# Side-chain swaps in an antibody Fv against an ArsR-type protein

The target was an HTH arsR-type domain-containing protein from the Terrabacteria group. Its binding site combined helical surfaces with neighbouring loops and strands.

Target sequence: MPIIEELAAAVSLFHSLADPSRLLILRRLGQSEARVRDLTDELGLAQSTVSEHVACLRDCGLVTARAEGRQNFYSVATPEVLDVLESAQQLLASTGHKVDLCTTYGSQTR

Starting Fv: VH: EVTLKESGPALVKPTQTLTLTCTFSGFSLSTFLEAVGWIRQPPGKALEWLANIDSYDIKFYNPSLKNRLTISKDTSKNQVVLTMTNMDPVDTATYYCARIKRWAFAVWGQGTMVTVSS VL: DIQMTQSPSSLSASVGDRVTITCLASEDVNLKLAWYQQKPGKAPKLLIYAARFLQSGVPSRFSGSGSGTDYTLTISSLQPEDFATYYCQQSLSIPWTFGGGTKVEIK

Co-folded model of the target and the binder:
């Protein structure tokens, strides 16, 4: 596989994580499975927002669904997803959260 | 290094409320992916999960304990507190707190034995 | 609630033996399965998380396998320090539940 195609997949992976609501959902699903209703109640997010983010995470392969009757229970697909989030937390700590002050990507630009 | 330690009374009378404190070091519940849980083990018997709390104050309780449990945290003190009401002799057990990582109890405290009797 | 049934409840084995312990869940737990070792008077110690991942510091003679409802812990060559009780635990659904334990004793 050409190096450019591998980088495109890595960029897509980071894009899939670049949303505060999706990160909160992933963190919660990292504890145990949940339905959309469980996520809306626990995280204080609108149902349509949770449904859209969960569908996105599932399409990206980060979350799986288990059907039970007419309901779906979602869970994180593999522990490597949680490892990525943990590594990101460690990186933020190591760099003193300097990326948050960055003129291109910092919180002030949003 | 990560350590956890349970503290509380060794003896409780029936109907009284048990309060247990987990004091830990080597991690903080202000960190995005951290969580702590409580587990108990009656003498000679299997383990039973009680409750979890995470860094966002999301709490989970074993439904079989019918609102007897309350879990809370004090992030500044690196403490998690479990309260269990209406204690009964069947609740006699060793109580553990543990750090949760990757859907498992990764590091355990030494445990504290709680005996419930008159 | 997802019930976890371990078998056997106890076994006797010699140093160097290959030991397998099984854990049957009443419902699919989707690899959210952990294994713990506990010695008398001590807290449990995590061996395997997410069905097959070895916890840091755990010897490579321990391995986990399985999927769906059927999971196995294997000790490839039993050592003297491995005589203990072993527990499986599912973490897919609340309540998180443990198996009844498997006691491994010296023959």
């Amino acid at each position: 596989m050409p190096i450019i195609e591998e980088l495109a997949a890595a960029v897509s992976l980071f894009h899939s994580l670049a949303d505060p609501s999706r990160l909160l959902i992933l963190r919660r699903l990292g504890q145990s499975e949940a339905r959309v209703r469980d996520l809306t109640d626990e995280l204080g997010l609108a149902q349509s927002t949770v449904s859209e983010h969960v569908a996105c995470l599932r399409d990206c392969g980060l979350v799986t669904a288990r059907a039970e009757g007419r309901q779906n229970f979602y869970s994180v697909a593999t522990p490597e997803v949680l490892d990525v989030l943990e590594s990101a937390q460690q990186l933020l700590a190591s760099t003193g959260h300097k990326v948050d002050l960055c003129t291109t990507y910092g919180s002030q630009t949003r | 290094e990560v350590t956890l330690k349970e503290s509380g009374p060794a003896l409780v009378k029936p109907t009284q409320t048990l309060t247990l404190t987990c004091t830990f070091s080597g991690f903080s519940l202000s960190t995005f992916l951290e969580a702590v849980g409580w587990i108990r083990q009656p003498p000679g018997k299997a383990l039973e999960w009680l409750a979890n709390i995470d860094s966002y104050d999301i709490k989970f309780y074993n439904p079989s304990l019918k609102n007897r449990l309350t879990i809370s945290k004090d992030t500044s003190k690196n403490q998690v507190v479990l309260t269990m009401t209406n204690m009964d002799p069947v609740d006699t057990a060793t109580y553990y707190c543990a750090r949760i990582k990757r859907w498992a109890f990764a590091v355990w405290g030494q445990g504290t034995m709680v005996t419930v009797s008159s | 609630d997802i019930q976890m049934t371990q078998s056997p409840s106890s076994l006797s084995a010699s140093v160097g033996d290959r030991v397998t312990i099984t854990c049957l869940a009443s419902e699919d737990v989707n690899l959210k399965l952990a294994w713990y070792q506990q010695k008398p008077g001590k807290a449990p110690k995590l061996l395997i998380y997410a069905a097959r991942f070895l916890q840091s510091g755990v010897p490579s003679r321990f391995s986990g396998s399985g999927s769906g409802t059927d999971y196995t812990l294997t000790i490839s060559s039993l050592q003297p320090e491995d005589f203990a009780t072993y527990y499986c635990q599912q973490s897919l659904s609340i309540p998180w539940t443990f198996g009844g334990g498997t006691k491994v004793e010296i023959k």

All structures were modelled, and all effects on binding were predicted from those models rather than measured. Numbering is sequential along each chain; antibody residues are labelled heavy or light, and unlabelled residues belong to the target. Each variant was made from, and compared with, the best design so far, called the template.

## The loops around Q31

Heavy W103S replaced a CDR-H3 tryptophan that hydrogen-bonded to the G30 backbone and lay against G30, Q31, V76, T78, P79 and L82. The variant ranked better and became the template. Serine kept only the hydrogen bond, while heavy F32 gained a backbone bond to R27 and heavy R102 lost its salt bridge to E86. Despite its extensive contacts, the indole may have crowded the site.

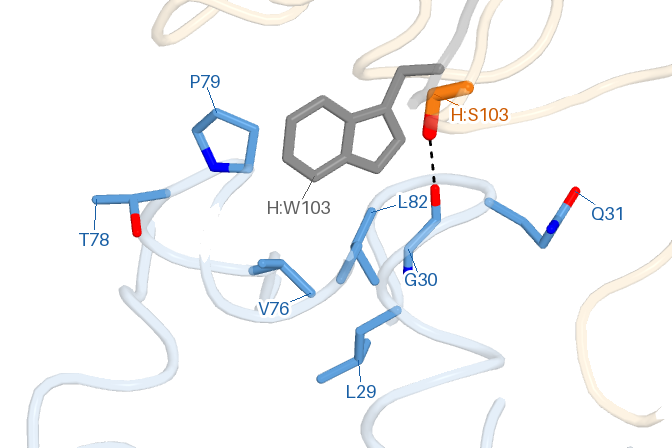
Heavy W103S near G30, Q31, V76 and L82, with the old side chain gray, the new one orange and target residues blue. In every panel, a dashed line is a polar contact in that particular model; the text follows the consensus of the predictions, so the two can differ.

In CDR-H2, heavy F60V removed a ring resting on R28 and Q31. Computed binding went down sharply. Valine could not be placed reliably, so the idea that it was too short to reach those residues remained tentative.

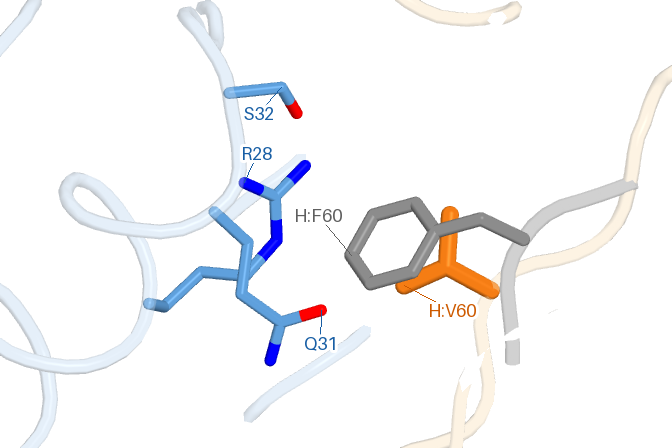
Heavy F60V beside R28, Q31 and S32.

Light I94F enlarged a CDR-L3 residue that touched S32. This variant was predicted to bind more tightly and was carried forward. Phenylalanine covered both Q31 and S32; heavy N52 and heavy S103 gained hydrogen bonds to Q31, and heavy F60 reached E42. The broader side chain probably helped seat the surrounding loops.

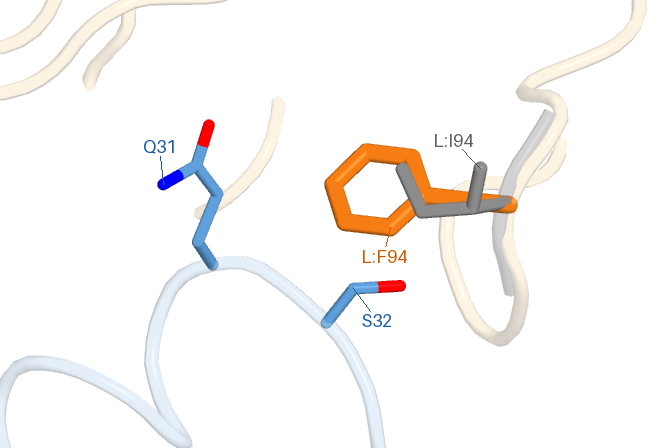
Light I94F with Q31 and S32.

## CDR-H2 and the R27 helix

Heavy Y56N exchanged a tyrosine lying against L24 and R27 for a small amide. It ranked worse. Asparagine touched only R27, and heavy I58 left E42, although heavy F32 picked up L24. The lost packing apparently went without adequate compensation.

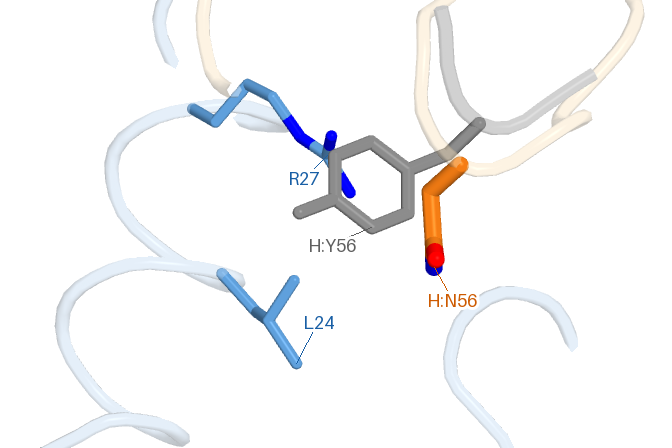
Heavy Y56N next to L24 and R27.

Heavy D54E added a methylene to an acid that lay against R27 and formed a salt bridge with it. The variant was predicted to bind much more weakly. The bridge survived, but the heavy L33 backbone bond to Q89, the heavy N52 bond to Q31 and the heavy I58 contact with E42 disappeared. Accommodating the longer acid may have displaced its neighbours.

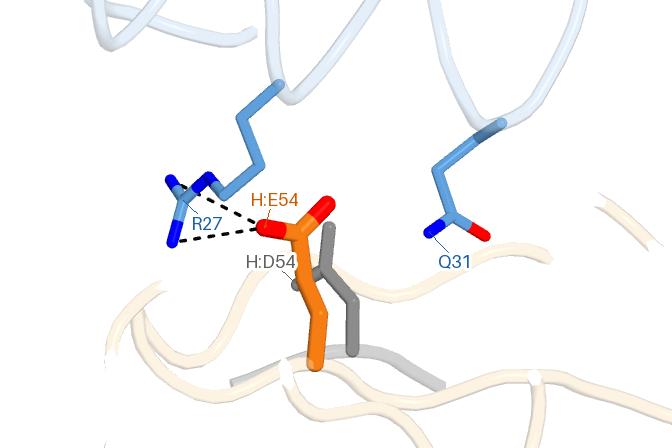
Heavy D54E with R27 and Q31.

Heavy F60H put a polar ring where phenylalanine now contacted R28, Q31 and E42. Computed binding was essentially unchanged, and the template stayed. Histidine retained R28 and E42 and hydrogen-bonded to the latter, perhaps offsetting the loss of both its own Q31 contact and the heavy N52 bond to Q31.

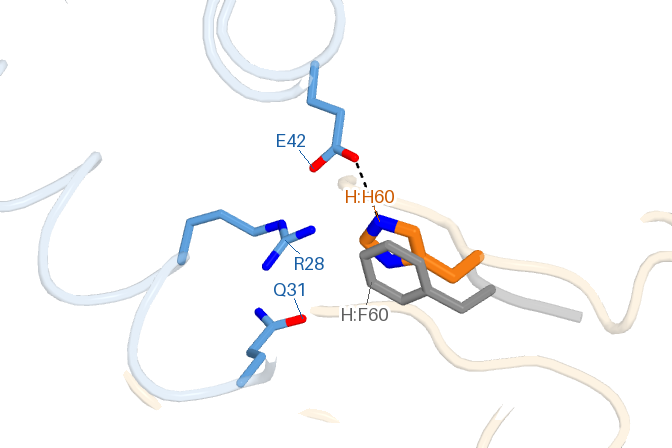
Heavy F60H among R28, Q31 and E42.

## The CDR1 loops

Light K32W replaced a lysine hydrogen-bonded to the V76 backbone. The variant ranked about level with the template and was not adopted. Tryptophan rested on V76 and L82, suggesting an even trade of a polar bond for nonpolar contact.

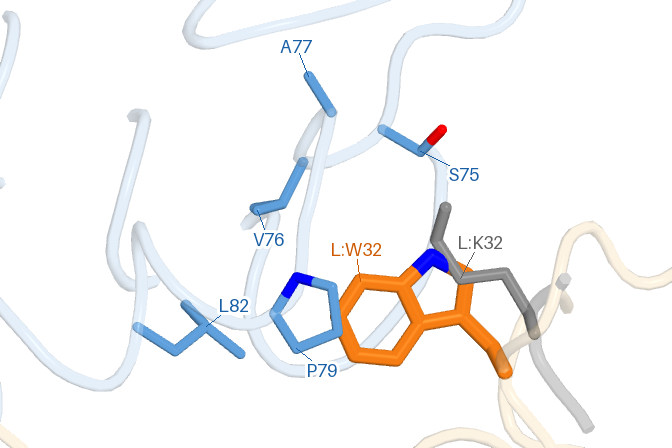
Light K32W near V76, P79 and L82.

Heavy F32S shortened a residue that leaned on L23 and R27 and made backbone hydrogen bonds with R27 and Q89. Computed binding went down. Serine only grazed R27 and Q89, and heavy N52 lost its bond to Q31. The ring had probably anchored CDR-H1 against the helix.

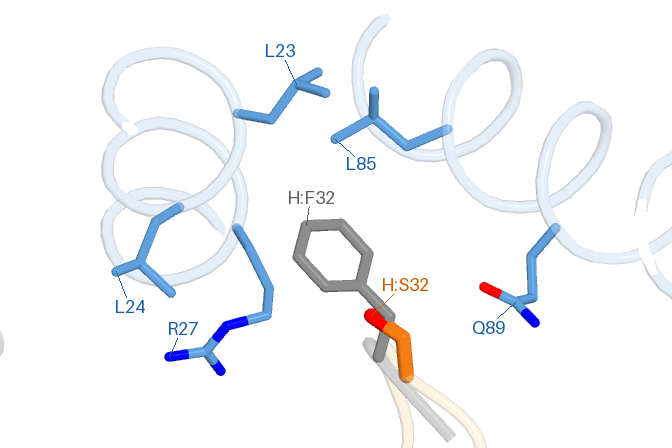
Heavy F32S with L23, R27, L85 and Q89.

## The stretch from L24 to S32

Heavy Y56W offered a larger ring in place of the tyrosine on L24 and R27. Weaker binding was predicted. Tryptophan touched the same pair and heavy F32 gained L24, so the contacts did not explain the decline.

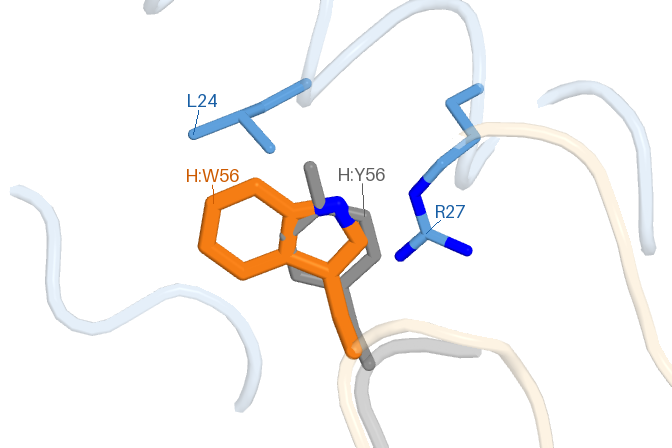
Heavy Y56W beside L24 and R27.

Light F94G removed the side chain covering Q31 and S32. It ranked far worse. Glycine made no consistent contact, and heavy N52, heavy F60 and light S91 lost interactions with Q31, E42 and S32, respectively. Together with the isoleucine comparison, this suggested that the ring supported a network spanning both chains.

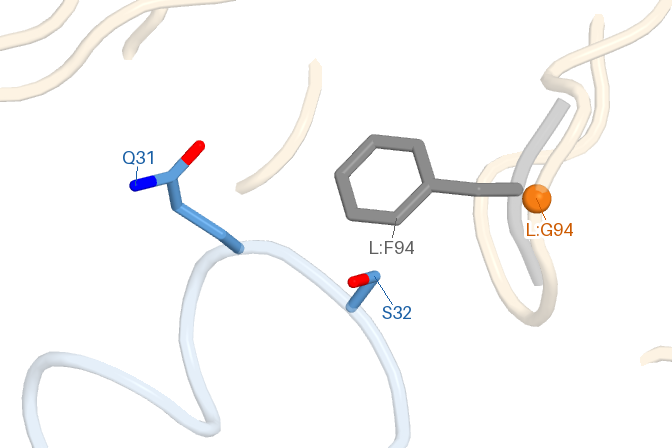
Light F94G next to Q31 and S32.

Heavy S103T added a methyl group to the serine bonded to the G30 and Q31 backbones. The variant was predicted to bind more weakly. Threonine touched both residues without hydrogen-bonding to either. Bonds from heavy F32 to R27, and from light S91 and light W96 to S32, also vanished. Like tryptophan, branched threonine may have been too bulky for a close approach.

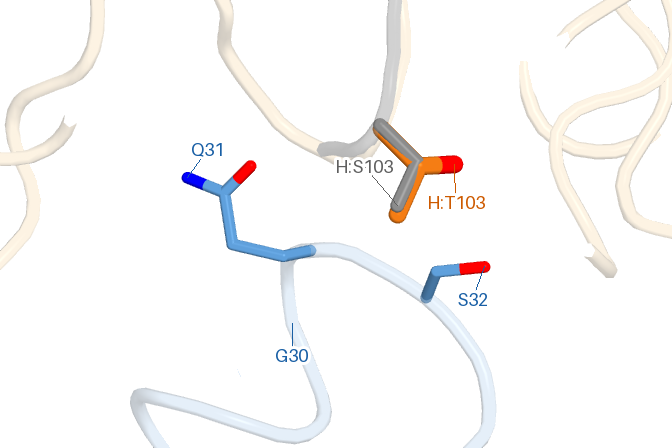
Heavy S103T with G30, Q31 and S32.

Heavy Y56G stripped away the tyrosine side chain that met L24 and R27. Computed binding went up, making this the template. Glycine scarcely reached R27 and heavy F60 lost E42, but heavy S55 gained a hydrogen bond to R27. Heavy F32 also reached L24, as it had in the poorer asparagine and tryptophan variants. The serine bond, absent from those, was thus the likelier benefit, perhaps permitted by glycine's backbone freedom.

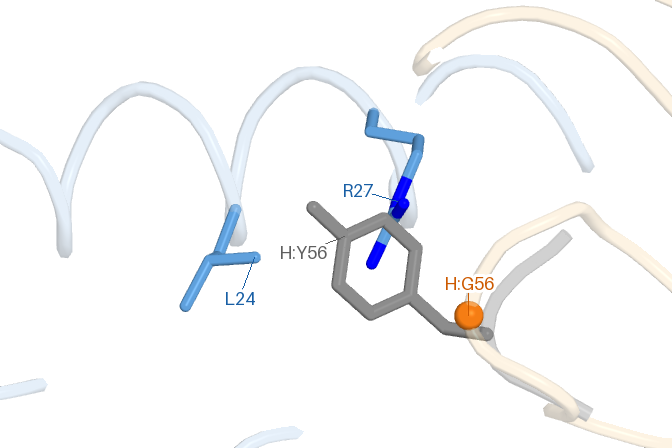
Heavy Y56G near L24 and R27.

## The flanking helices and CDR-L3

Heavy F32Y was paired with light F94V. The heavy-chain phenylalanine had contacted L23, L24 and R27, and the light-chain one Q31 and S32. The pair ranked worse. Tyrosine bonded to the L23 backbone and traded L24 for L85, while valine merely brushed S32. Light W96 replaced heavy S103 in bonding to the Q31 backbone, light Y49 left P79, and light F53 left E80. A cost from shrinking light F94 would have fitted earlier variants, but neither swap was tested alone.

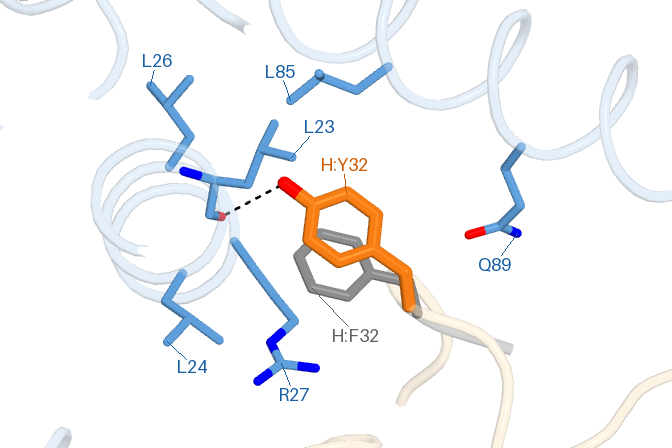
Heavy F32Y among L23, L24, R27 and L85.

Light F53Y came with light W96Y. The phenylalanine had rested on P79 and E80, while the tryptophan had touched Q31 and hydrogen-bonded to S32. Tighter binding was predicted, and both swaps entered the template. Light Y53 kept its packing and added a hydrogen bond to E80; light Y96 lay against Q31 and bonded to its backbone. Heavy S103 exchanged its Q31 bond for packing and gained a backbone-to-backbone bond with G30, heavy L33 packed against Q89, and light S91 lost its bond to S32. Either hydroxyl could have helped, and their effects could not be separated.

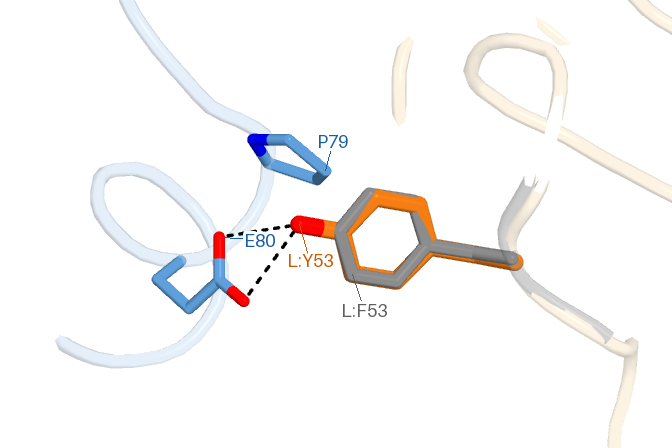
Light F53Y beside P79 and E80.

Heavy S55F replaced the serine hydrogen-bonded to R27 with a nonpolar ring. Computed binding went down, leaving the template unchanged. The ring settled on L24 and R27, while heavy F32 lost L24 and its backbone bond to R27, and heavy L33 lost its backbone bond to Q89. Heavy F32 did reach L85, and heavy S103 regained its Q31 bond. The two phenylalanines may have competed for one patch.

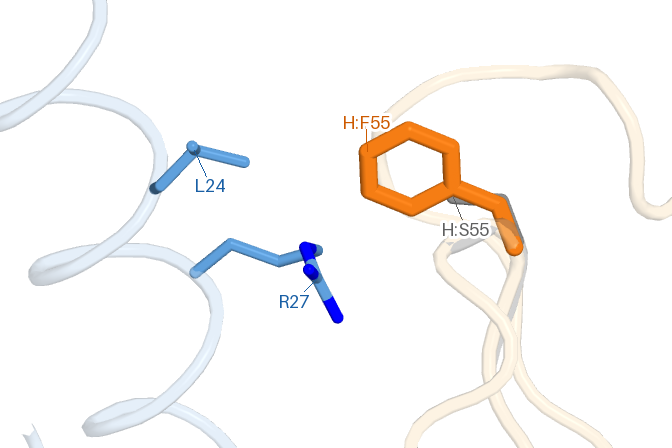
Heavy S55F with L24 and R27.

## The whole interface

The best design carried heavy Y56G and W103S with light F53Y, I94F and W96Y. It ranked far better than the starting Fv, and its interface was predicted with confidence.

Final Fv: VH: EVTLKESGPALVKPTQTLTLTCTFSGFSLSTFLEAVGWIRQPPGKALEWLANIDSGDIKFYNPSLKNRLTISKDTSKNQVVLTMTNMDPVDTATYYCARIKRSAFAVWGQGTMVTVSS VL: DIQMTQSPSSLSASVGDRVTITCLASEDVNLKLAWYQQKPGKAPKLLIYAARYLQSGVPSRFSGSGSGTDYTLTISSLQPEDFATYYCQQSLSFPYTFGGGTKVEIK

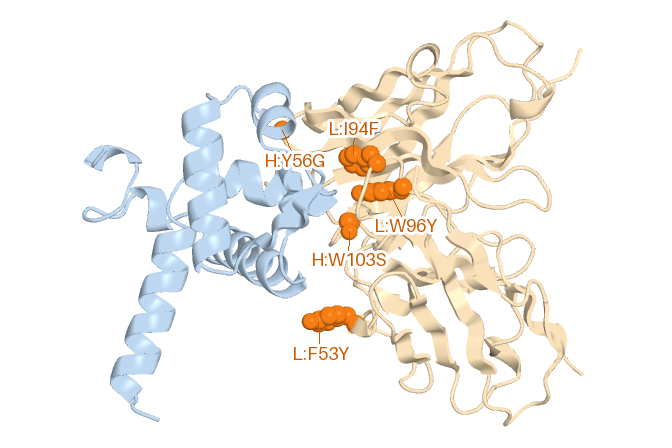
The final complex, with the target pale blue, the binder pale orange and side chains changed from the start as orange spheres.

At the centre of the site, the predictions favored a small hydrogen-bonding residue, heavy S103, against G30, with rings at heavy 60, light 94 and light 96 around Q31. The R27 helix was best served by heavy F32, the short acid heavy D54, and polar heavy S55 followed by glycine. Along the helix from P79 to Q89, light Y53 supplied packing and a hydrogen bond, though it was tested only alongside light Y96. Packing by heavy L33 and salt bridges from heavy K101 to E86 and heavy R102 to D83 completed that side, but these residues were never varied.

The predictions argued against removing the rings at heavy 32, heavy 60 or light 94, lengthening the acid at heavy 54, or adding bulk at heavy 55, 56 or 103. They favored aromatic side chains where the loops appeared to have room, and small ones where a close approach seemed to allow hydrogen bonds.